The target is a MORN repeat variant from Nocardia.

Target sequence: MKRIDLTVDAVSYADDQRLEHDGEPFTGEVVEQVGGQLVSQQFYVDGIAHGPEREWWADGGRKAEGEMRHGMPVGVHRFWHRNGQLAEEREFDDAGRMIRRRKWDENGDPVEIAAGRRARRGI

Starting binder sequence: MKPISRREADFLLNRARRLVDARGPDAEELYELFRSIVQNLVAAGSGSESFFQRLFRAFRRLIVSLR

Backbone model:
């Protein structure tokens, strides 16, 4: 599987909105680093997000995990506070629509959520 | 010159958010400035894909230079 590191590699979007590298729709792993620490990882098939998505804090602790399918989020996407406490869960149906969202503060106490909006990819 | 798409702008903004989150709160003002510039130019229909790529590289360089 090919790997792009956005720290040193360039990408663009084609007119059909596929992610491209070297003029072609990209299939493989896309990562980014800050100071040598991996901070994001995404996977693409033919320039469309497909597979795991992960993010990390600067200290290497997990920040976000989820899955994309055909450019849409599916399943449960999870987010963590810097202290490792679960911060948020977003649940998506097979059409990429968010059907549940729950949040917790840094102490693990539930937080009331404002009226929902369309789900966002990644963070 | 090809104008930036909404998807490309969102891709750059998401990357910017991740870089600032990785650097910590000292970089928050730089994120807000970058987001404002990108969103205002996109709303005005101004700026090419290559302009926004150069803008992002400058932003990244500033984030890396923070102490």
């Amino acid at each position: 599987m090919k790997r792009i590191d956005l720290t040193v590699d360039a990408v663009s979007y084609a007119d059909d909105q596929r992610l491209e590298h070297d003029g072609e729709p990209f299939t493989g792993e896309v990562v980014e680093q800050v100071g040598g620490q991996l901070v994001s990882q995404q996977f693409y098939v033919d320039g469309i997000a497909h597979g795991p998505e992960r993010e990390w804090w600067a200290d290497g602790g997990r920040k976000a995990e989820g899955e994309m399918r055909h450019g849409m989020p599916v399943g449960v996407h999870r987010f963590w506070h810097r202290n490792g406490q679960l911060a948020e869960e977003r649940e998506f149906d097979d059409a990429g629509r968010m059907i549940r969202r729950r949040k917790w503060d840094e102490n693990g106490d539930p937080v009331e959520i404002a009226a929902g909006r369309r789900a966002r990819r990644g963070i | 010159m090809k104008p930036i798409s909404r998807r490309e702008a969102d891709f750059l903004l998401n990357r910017a958010r991740r870089l600032v989150d990785a650097r910590g709160p000292d970089a928050e003002e730089l994120y807000e400035l970058f987001r404002s510039i990108v969103q205002n130019l996109v709303a005005a229909g101004s700026g090419s894909e290559s302009f926004f790529q150069r803008l992002f590289r400058a932003f990244r360089r500033l984030i890396v230079s923070l102490r």

All structures and outcomes here are computed predictions, plausible but untested by experiment.

## Mutant 1

Binder K2 and R18 form salt bridges with target D15 and E55, while R23 grazes target V34. What do K2S, R18L and R23A do together?

The predicted effect is negative, and no reliable binding pose emerges, perhaps because charge pairing is lost. The starting binder remains the reference, the best design so far, on which each mutant is built.

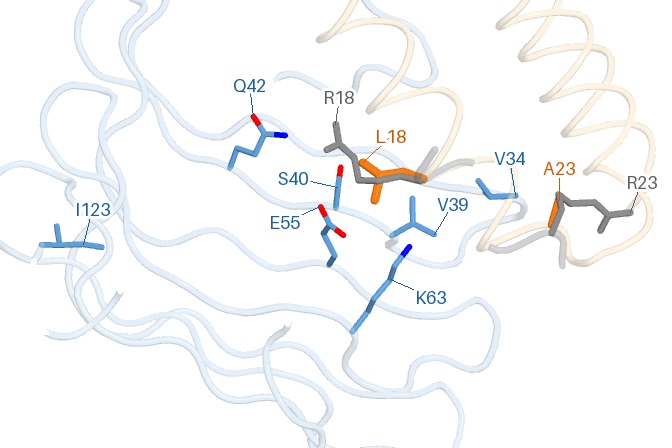
R18L and R23A near target V34, S40 and E55, with old side chains gray, new ones orange and target residues blue. Throughout, dashed lines are the polar contacts of just the one model drawn; the discussion ignores those that don't recur across predictions.

## Mutant 2

Binder R15 pairs with target E32, and binder D21 with target K63. How does neutralizing both with R15N and D21N play out?

This mutant is expected to be a weaker binder, and its placement is uncertain. Asparagine cannot form either salt bridge and probably lacks the reach of R15.

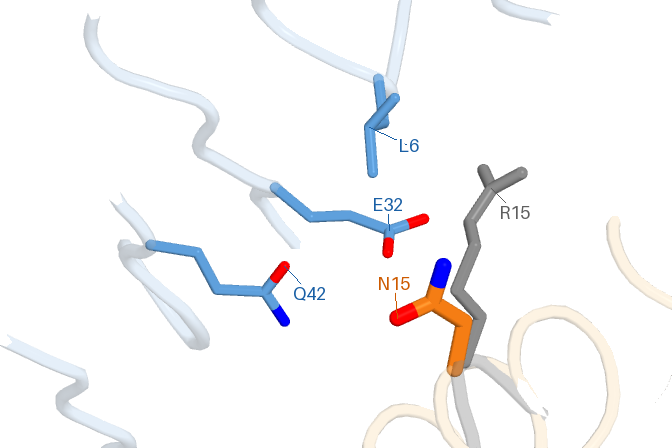
R15N overlaid on the reference pose, near target L6 and E32.

## Mutant 3

R15V and D21G change the same charged positions, while E49L replaces a residue brushing target S12 and Y13. What follows?

The modelled interface deteriorates, leaving no dependable pose. The missing charges may matter again, and glycine could loosen the first helix.

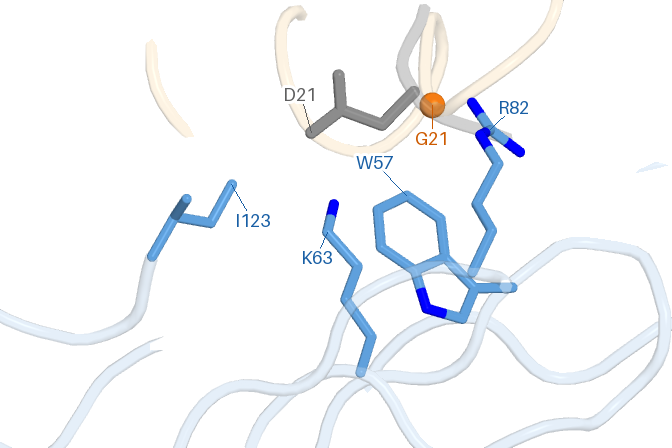
D21G overlaid on the reference pose, near target W57, K63 and R82.

## Mutant 4

In the binder's third helix, R60 bonds with target T7, E32 and Q33, while I63 has no steady contact. R23 skims target V34. What comes of R23V, R60K and I63V?

The mutant is predicted to bind more tightly and becomes the reference. K60 preserves the hydrogen bonds and salt bridge, and binder A22 gains packing against target W57, although binder R18 loses its bridge to target E55. The smaller V23 may let the helix end settle closer, but no swap is isolated.

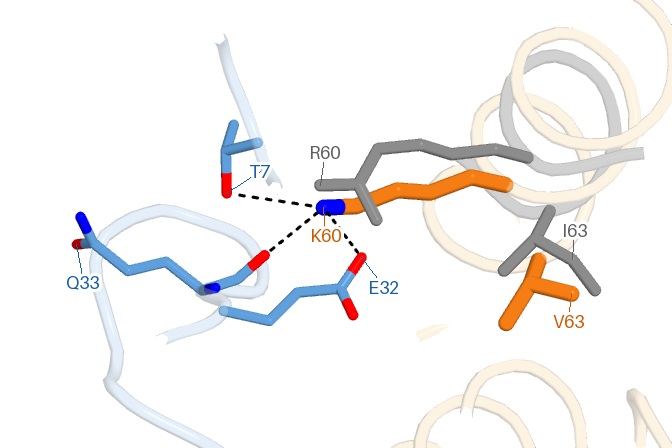
R60K and I63V, with target T7, E32 and Q33.

## Mutant 5

Binder R7 and E8 lie against target Y13, and R15 contacts target L6 and E32. How do R7A, E8Y and R15K fare?

The predicted effect is strongly negative, with no clear pose. Lysine keeps the charge but may miss arginine's reach and bonding geometry, and tyrosine could crowd target Y13.

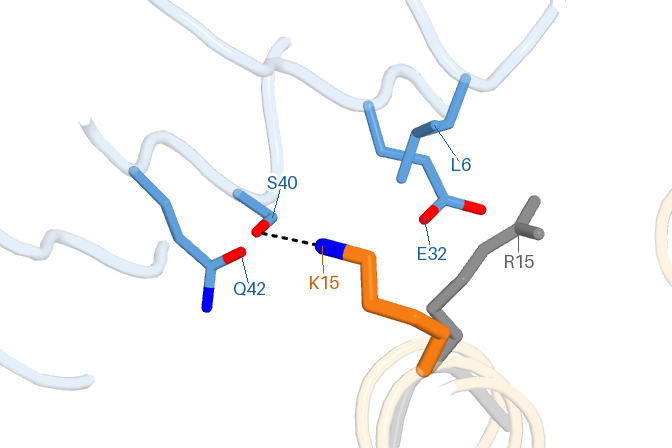
R15K beside target L6 and E32.

## Mutant 6

Binder F11 nestles among target L6, V11, Y13 and L19, while the binder's own L19 rests against target E32. What happens with F11Y and L19K?

Binding is predicted to be weaker, and the pose is unresolved. Both swaps add polar groups where nonpolar packing is probably preferred.

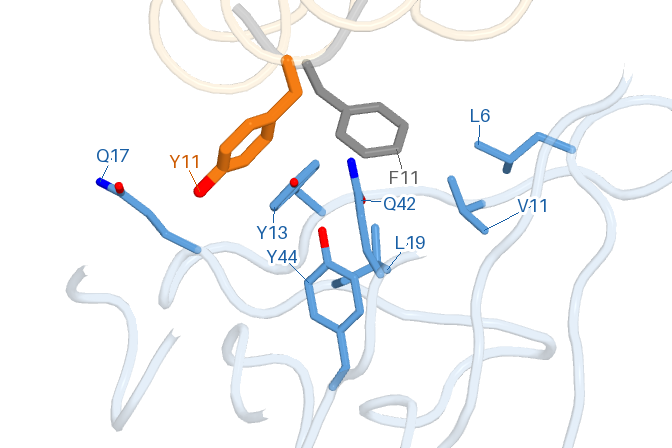
F11Y overlaid on the reference pose, among target L6, V11, Y13 and L19.

## Mutant 7

Binder E8 hydrogen-bonds to the backbone of target Y13, G24 grazes target R82, and E49 brushes target V11 and S12. Do E8R, G24S and E49D help or hurt?

The modelled interface deteriorates and has no settled arrangement. Charge reversal at binder position 8 is one possible cause.

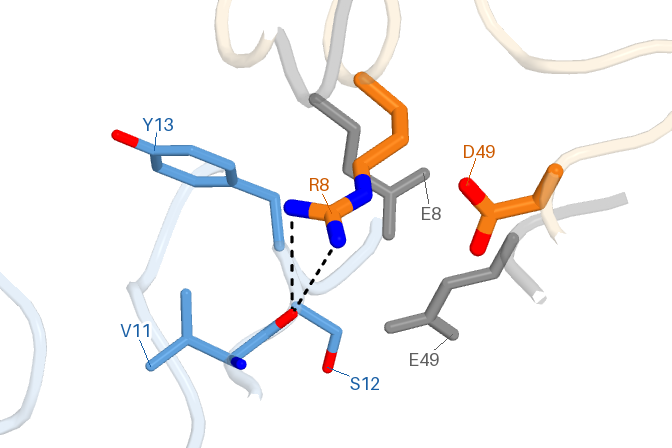
E8R and E49D near target V11, S12 and Y13.

## Mutant 8

Binder A22 fits against target V39 and W57, while V20 and G24 lightly touch target R82. What is the effect of V20I, A22G and G24R?

A weaker binder is expected, with its position in doubt. Glycine removes the methyl group that does the packing, and the new arginine might repel target R82.

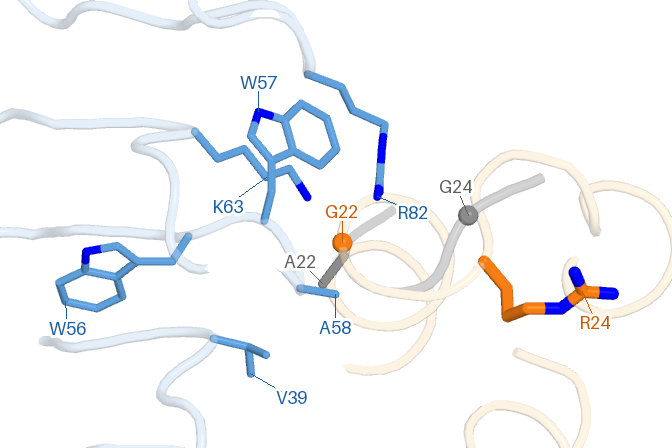
A22G and G24R near target V39, W57 and R82.

## Mutant 9

Binder F11 occupies the hydrophobic patch around target L6, while binder L19 and K60 meet target E32. What if all three grow, through F11W, L19F and K60R?

The modelled interface deteriorates sharply, and no pose is trustworthy. The starting binder accommodates R60, so the larger aromatic rings are the likelier cause.

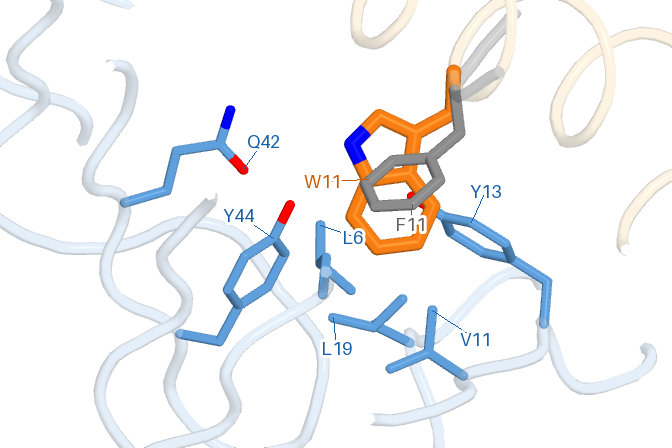
F11W overlaid on the reference pose, among target L6, V11 and Y13.

## Mutant 10

Binder R18 leans on target E55, F56 skims target E32, and K60 bonds with target T7, E32 and Q33. Where do R18Y, F56R and K60A lead?

This mutant is predicted to bind much more weakly and cannot be placed reliably. Alanine cannot supply lysine's polar bonds, which may explain part of the decline.

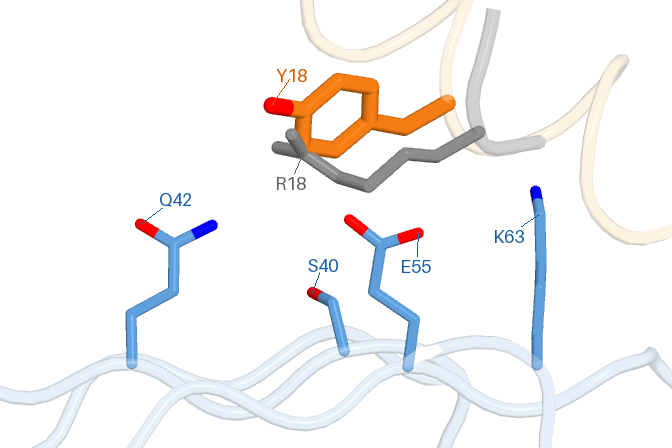
R18Y near target S40, E55 and K63.

## Mutant 11

Binder R7 contacts target Y13 and Q17, and binder L19 meets target E32. What do R7G and L19F bring?

The predicted effect is strongly negative, without a defined pose. Glycine may destabilize the helix, and a rigid ring may fit poorly at binder position 19.

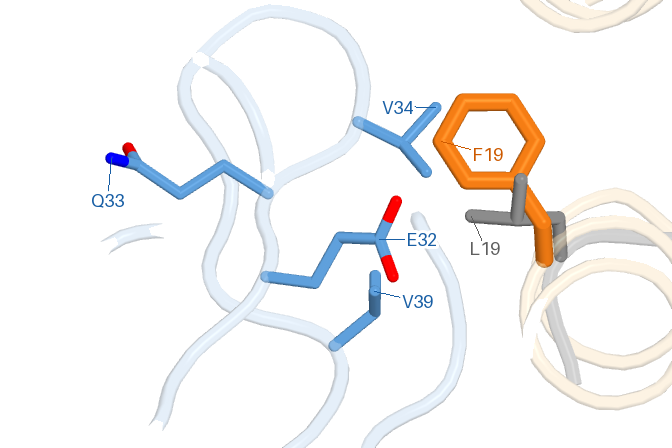
L19F beside target E32, V34 and V39.

## Mutant 12

Binder F11 covers the target's hydrophobic patch, binder L19 touches target E32, and V20 grazes target R82. How do F11K, L19F and V20I turn out?

A much weaker binder is expected, with no convincing placement. Burying a charge in that patch is probably costly, and L19F again accompanies a large decline.

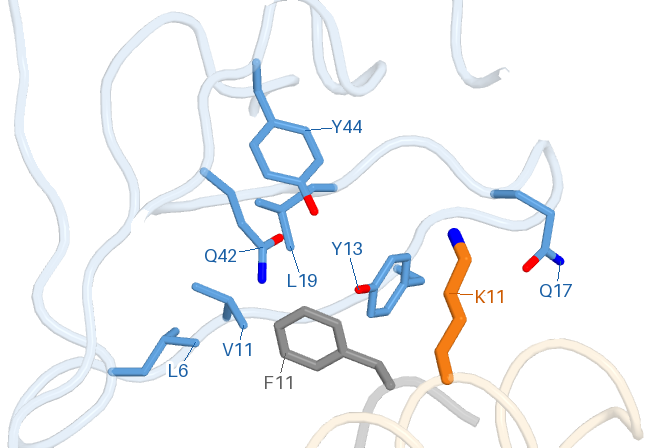
F11K among target L6, V11, Y13 and L19.

## Mutant 13

Binder L19 rests on target E32, the binder's own E32 has no steady contact, and its terminal R67 brushes target V34 and G35. What results from L19I, E32D and R67L?

The modelled interface improves greatly, making this the reference. I19 packs against both E32 and V34 of the target, while L67 makes only light contact and binder E8 loses its hold on target Y13. Isoleucine's branched shape may suit this strand surface, though the other swaps could contribute.

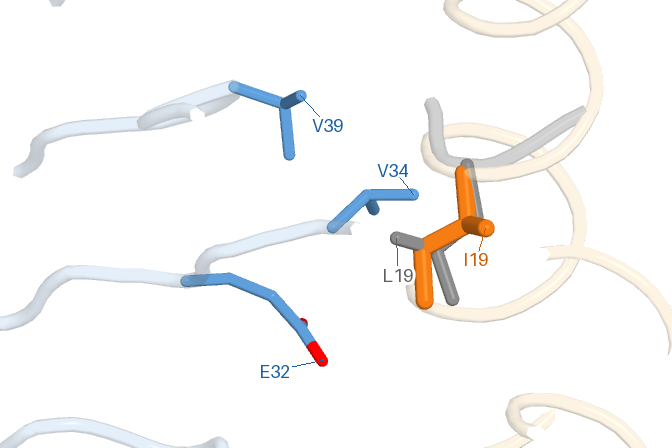
L19I beside target E32, V34 and V39.

## Mutant 14

Binder A22 sits against target V39 and W57, with backbone bonds to target A58 and R82. R18 touches target E55, and D21 makes only glancing contacts. What about R18Q, D21V and A22Y?

Far weaker binding is predicted, and the pose becomes uncertain. Tyrosine is probably too large to allow that close backbone approach.

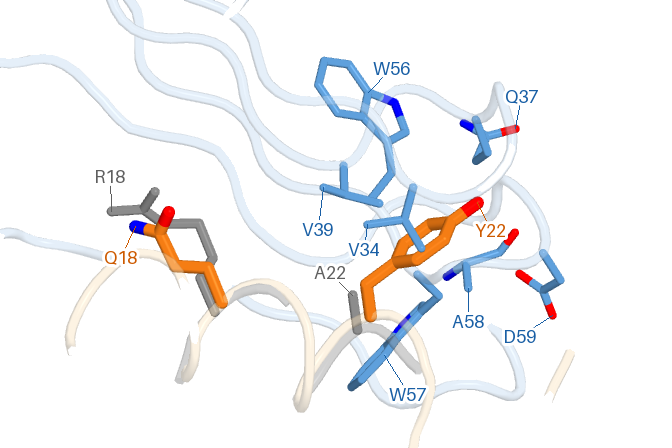
A22Y and R18Q overlaid on the reference pose, near target V39, W57 and A58.

## Mutant 15

Binder F11 and R15 both pack against target L6, and R15 also bonds to its backbone and to target E32. How does the design respond to F11G and R15K?

The modelled interface deteriorates severely, leaving no credible pose. Glycine presumably leaves the hydrophobic patch uncovered, and lysine may not span both of arginine's partners.

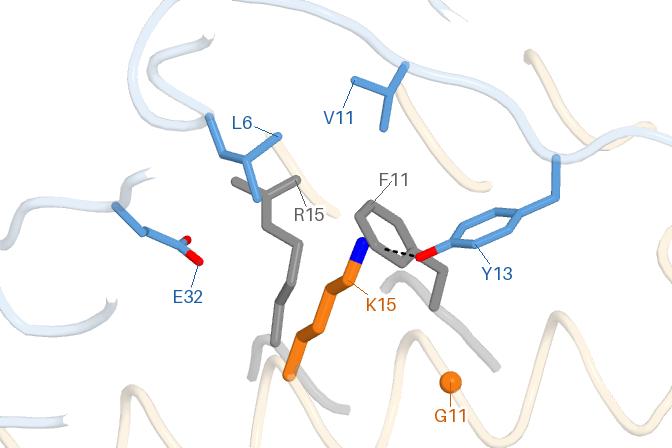
R15K and F11G near target L6, V11, Y13 and E32.

## Mutant 16

Binder R7 lies against target Q17, and V64 against target G35. What do R7A and V64E change?

The predicted effect is positive, and both swaps join the reference. Binder A7 and E8 pack against target Y13, and binder E64 and L67 against target V34. E64 also hydrogen-bonds to the backbone of target G35. The gain could come from either end of the interface.

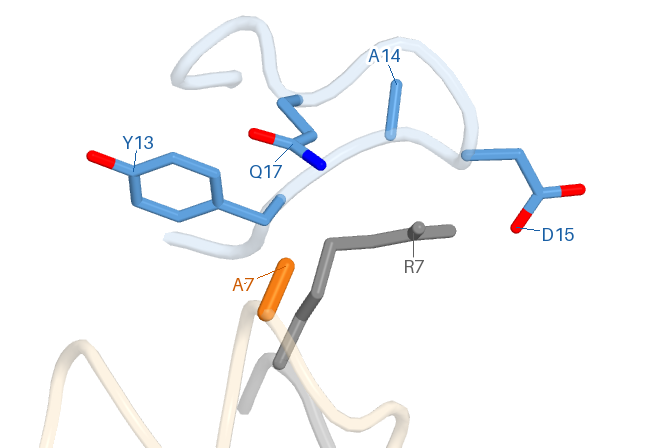
R7A near target Y13 and Q17.

## Mutant 17

In the binder's third helix, S50 has no steady contact and Q53 grazes target V11. What is the result of S50E and Q53K?

The predicted effect is about neutral, so the reference stays. K53 gains a hydrogen bond to the backbone of target V11, while E50 finds no steady partner. The new bond may merely replace one with water.

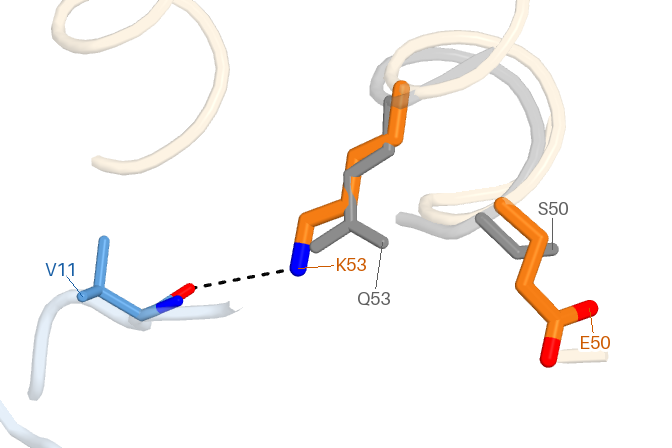
Q53K and S50E, with target V11.

## Mutant 18

Binder F11 fills the target's hydrophobic patch, while R15 and K60 both form salt bridges with target E32. How do F11W, R15N and K60L compare?

The mutant is expected to be a much weaker binder. W11 stays on the patch but loses target V11, N15 scarcely reaches its partners, and L60 offers only packing against target T7 and V34. New contacts, including a bridge from binder R18 to target E32, apparently cannot compensate.

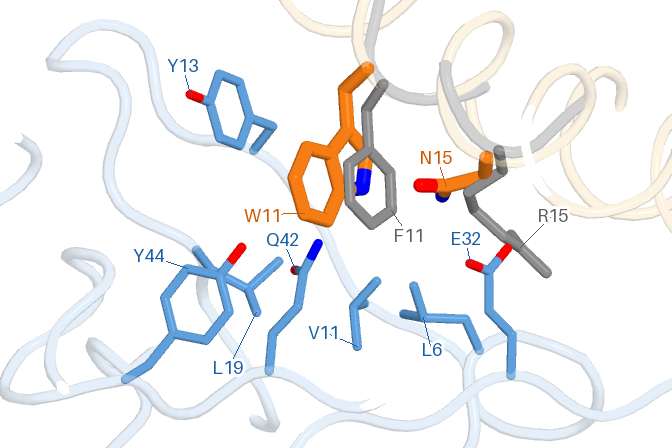
F11W and R15N near target L6, V11, Y13 and E32.

## Mutant 19

Binder R15 bonds with target L6 and E32, A22 tucks against target V39 and W57, and F56 skims target E32. What follows from R15A, A22V and F56E?

Much weaker binding is predicted, with no reliable pose. Target E32 loses a positive partner and may be repelled by the new glutamate, while valine could crowd target W57.

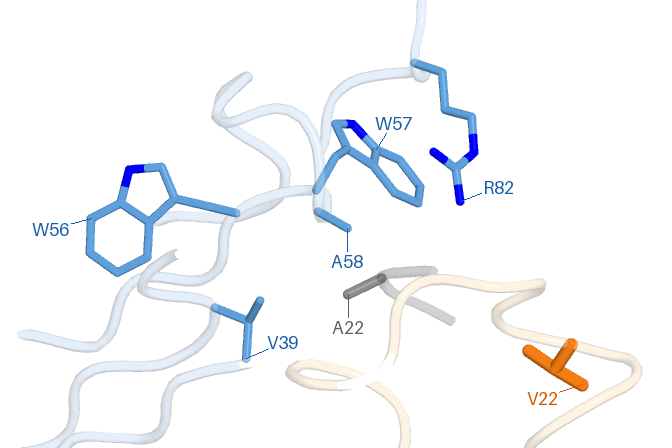
A22V overlaid on the reference pose, near target V39, W57 and A58.

## The final design

Mutant 16 is the best overall, predicted to bind far more tightly than the starting binder. It carries R7A, L19I, R23V, E32D, R60K, I63V, V64E and R67L.

Final sequence: MKPISRAEADFLLNRARRIVDAVGPDAEELYDLFRSIVQNLVAAGSGSESFFQRLFRAFKRLVESLL

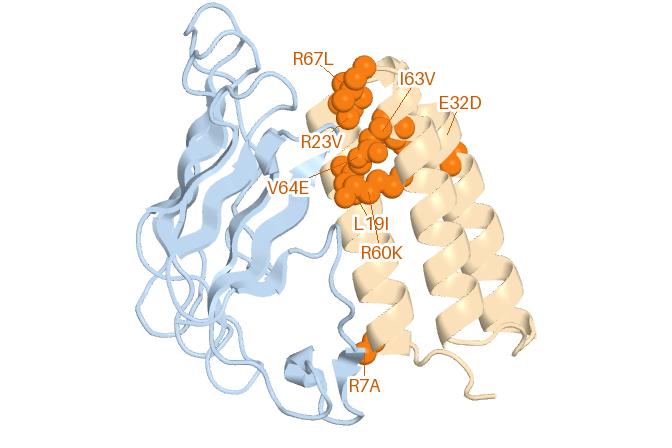
The final complex, with the target pale blue, the binder pale orange and side chains that differ from the start as orange spheres.

## What this target wants

The predictions favor a first helix with phenylalanine at position 11 for the patch of target L6, V11, Y13 and L19, and arginine at 15 to link target L6 and E32. They also favor isoleucine at 19 against target E32 and V34, and alanine at 22 beside target V39 and W57. Alanine suffices at 7. In the third helix, they favor lysine at 60 for target T7, E32 and Q33, and glutamate at 64 for target V34 and G35.

Because the swaps come in groups, these preferences are inferred. The predictions argue against replacing binder F11 or R15 even with similar residues, placing phenylalanine or lysine at 19, changing the size of A22, or removing the positive charge at 18 or 60.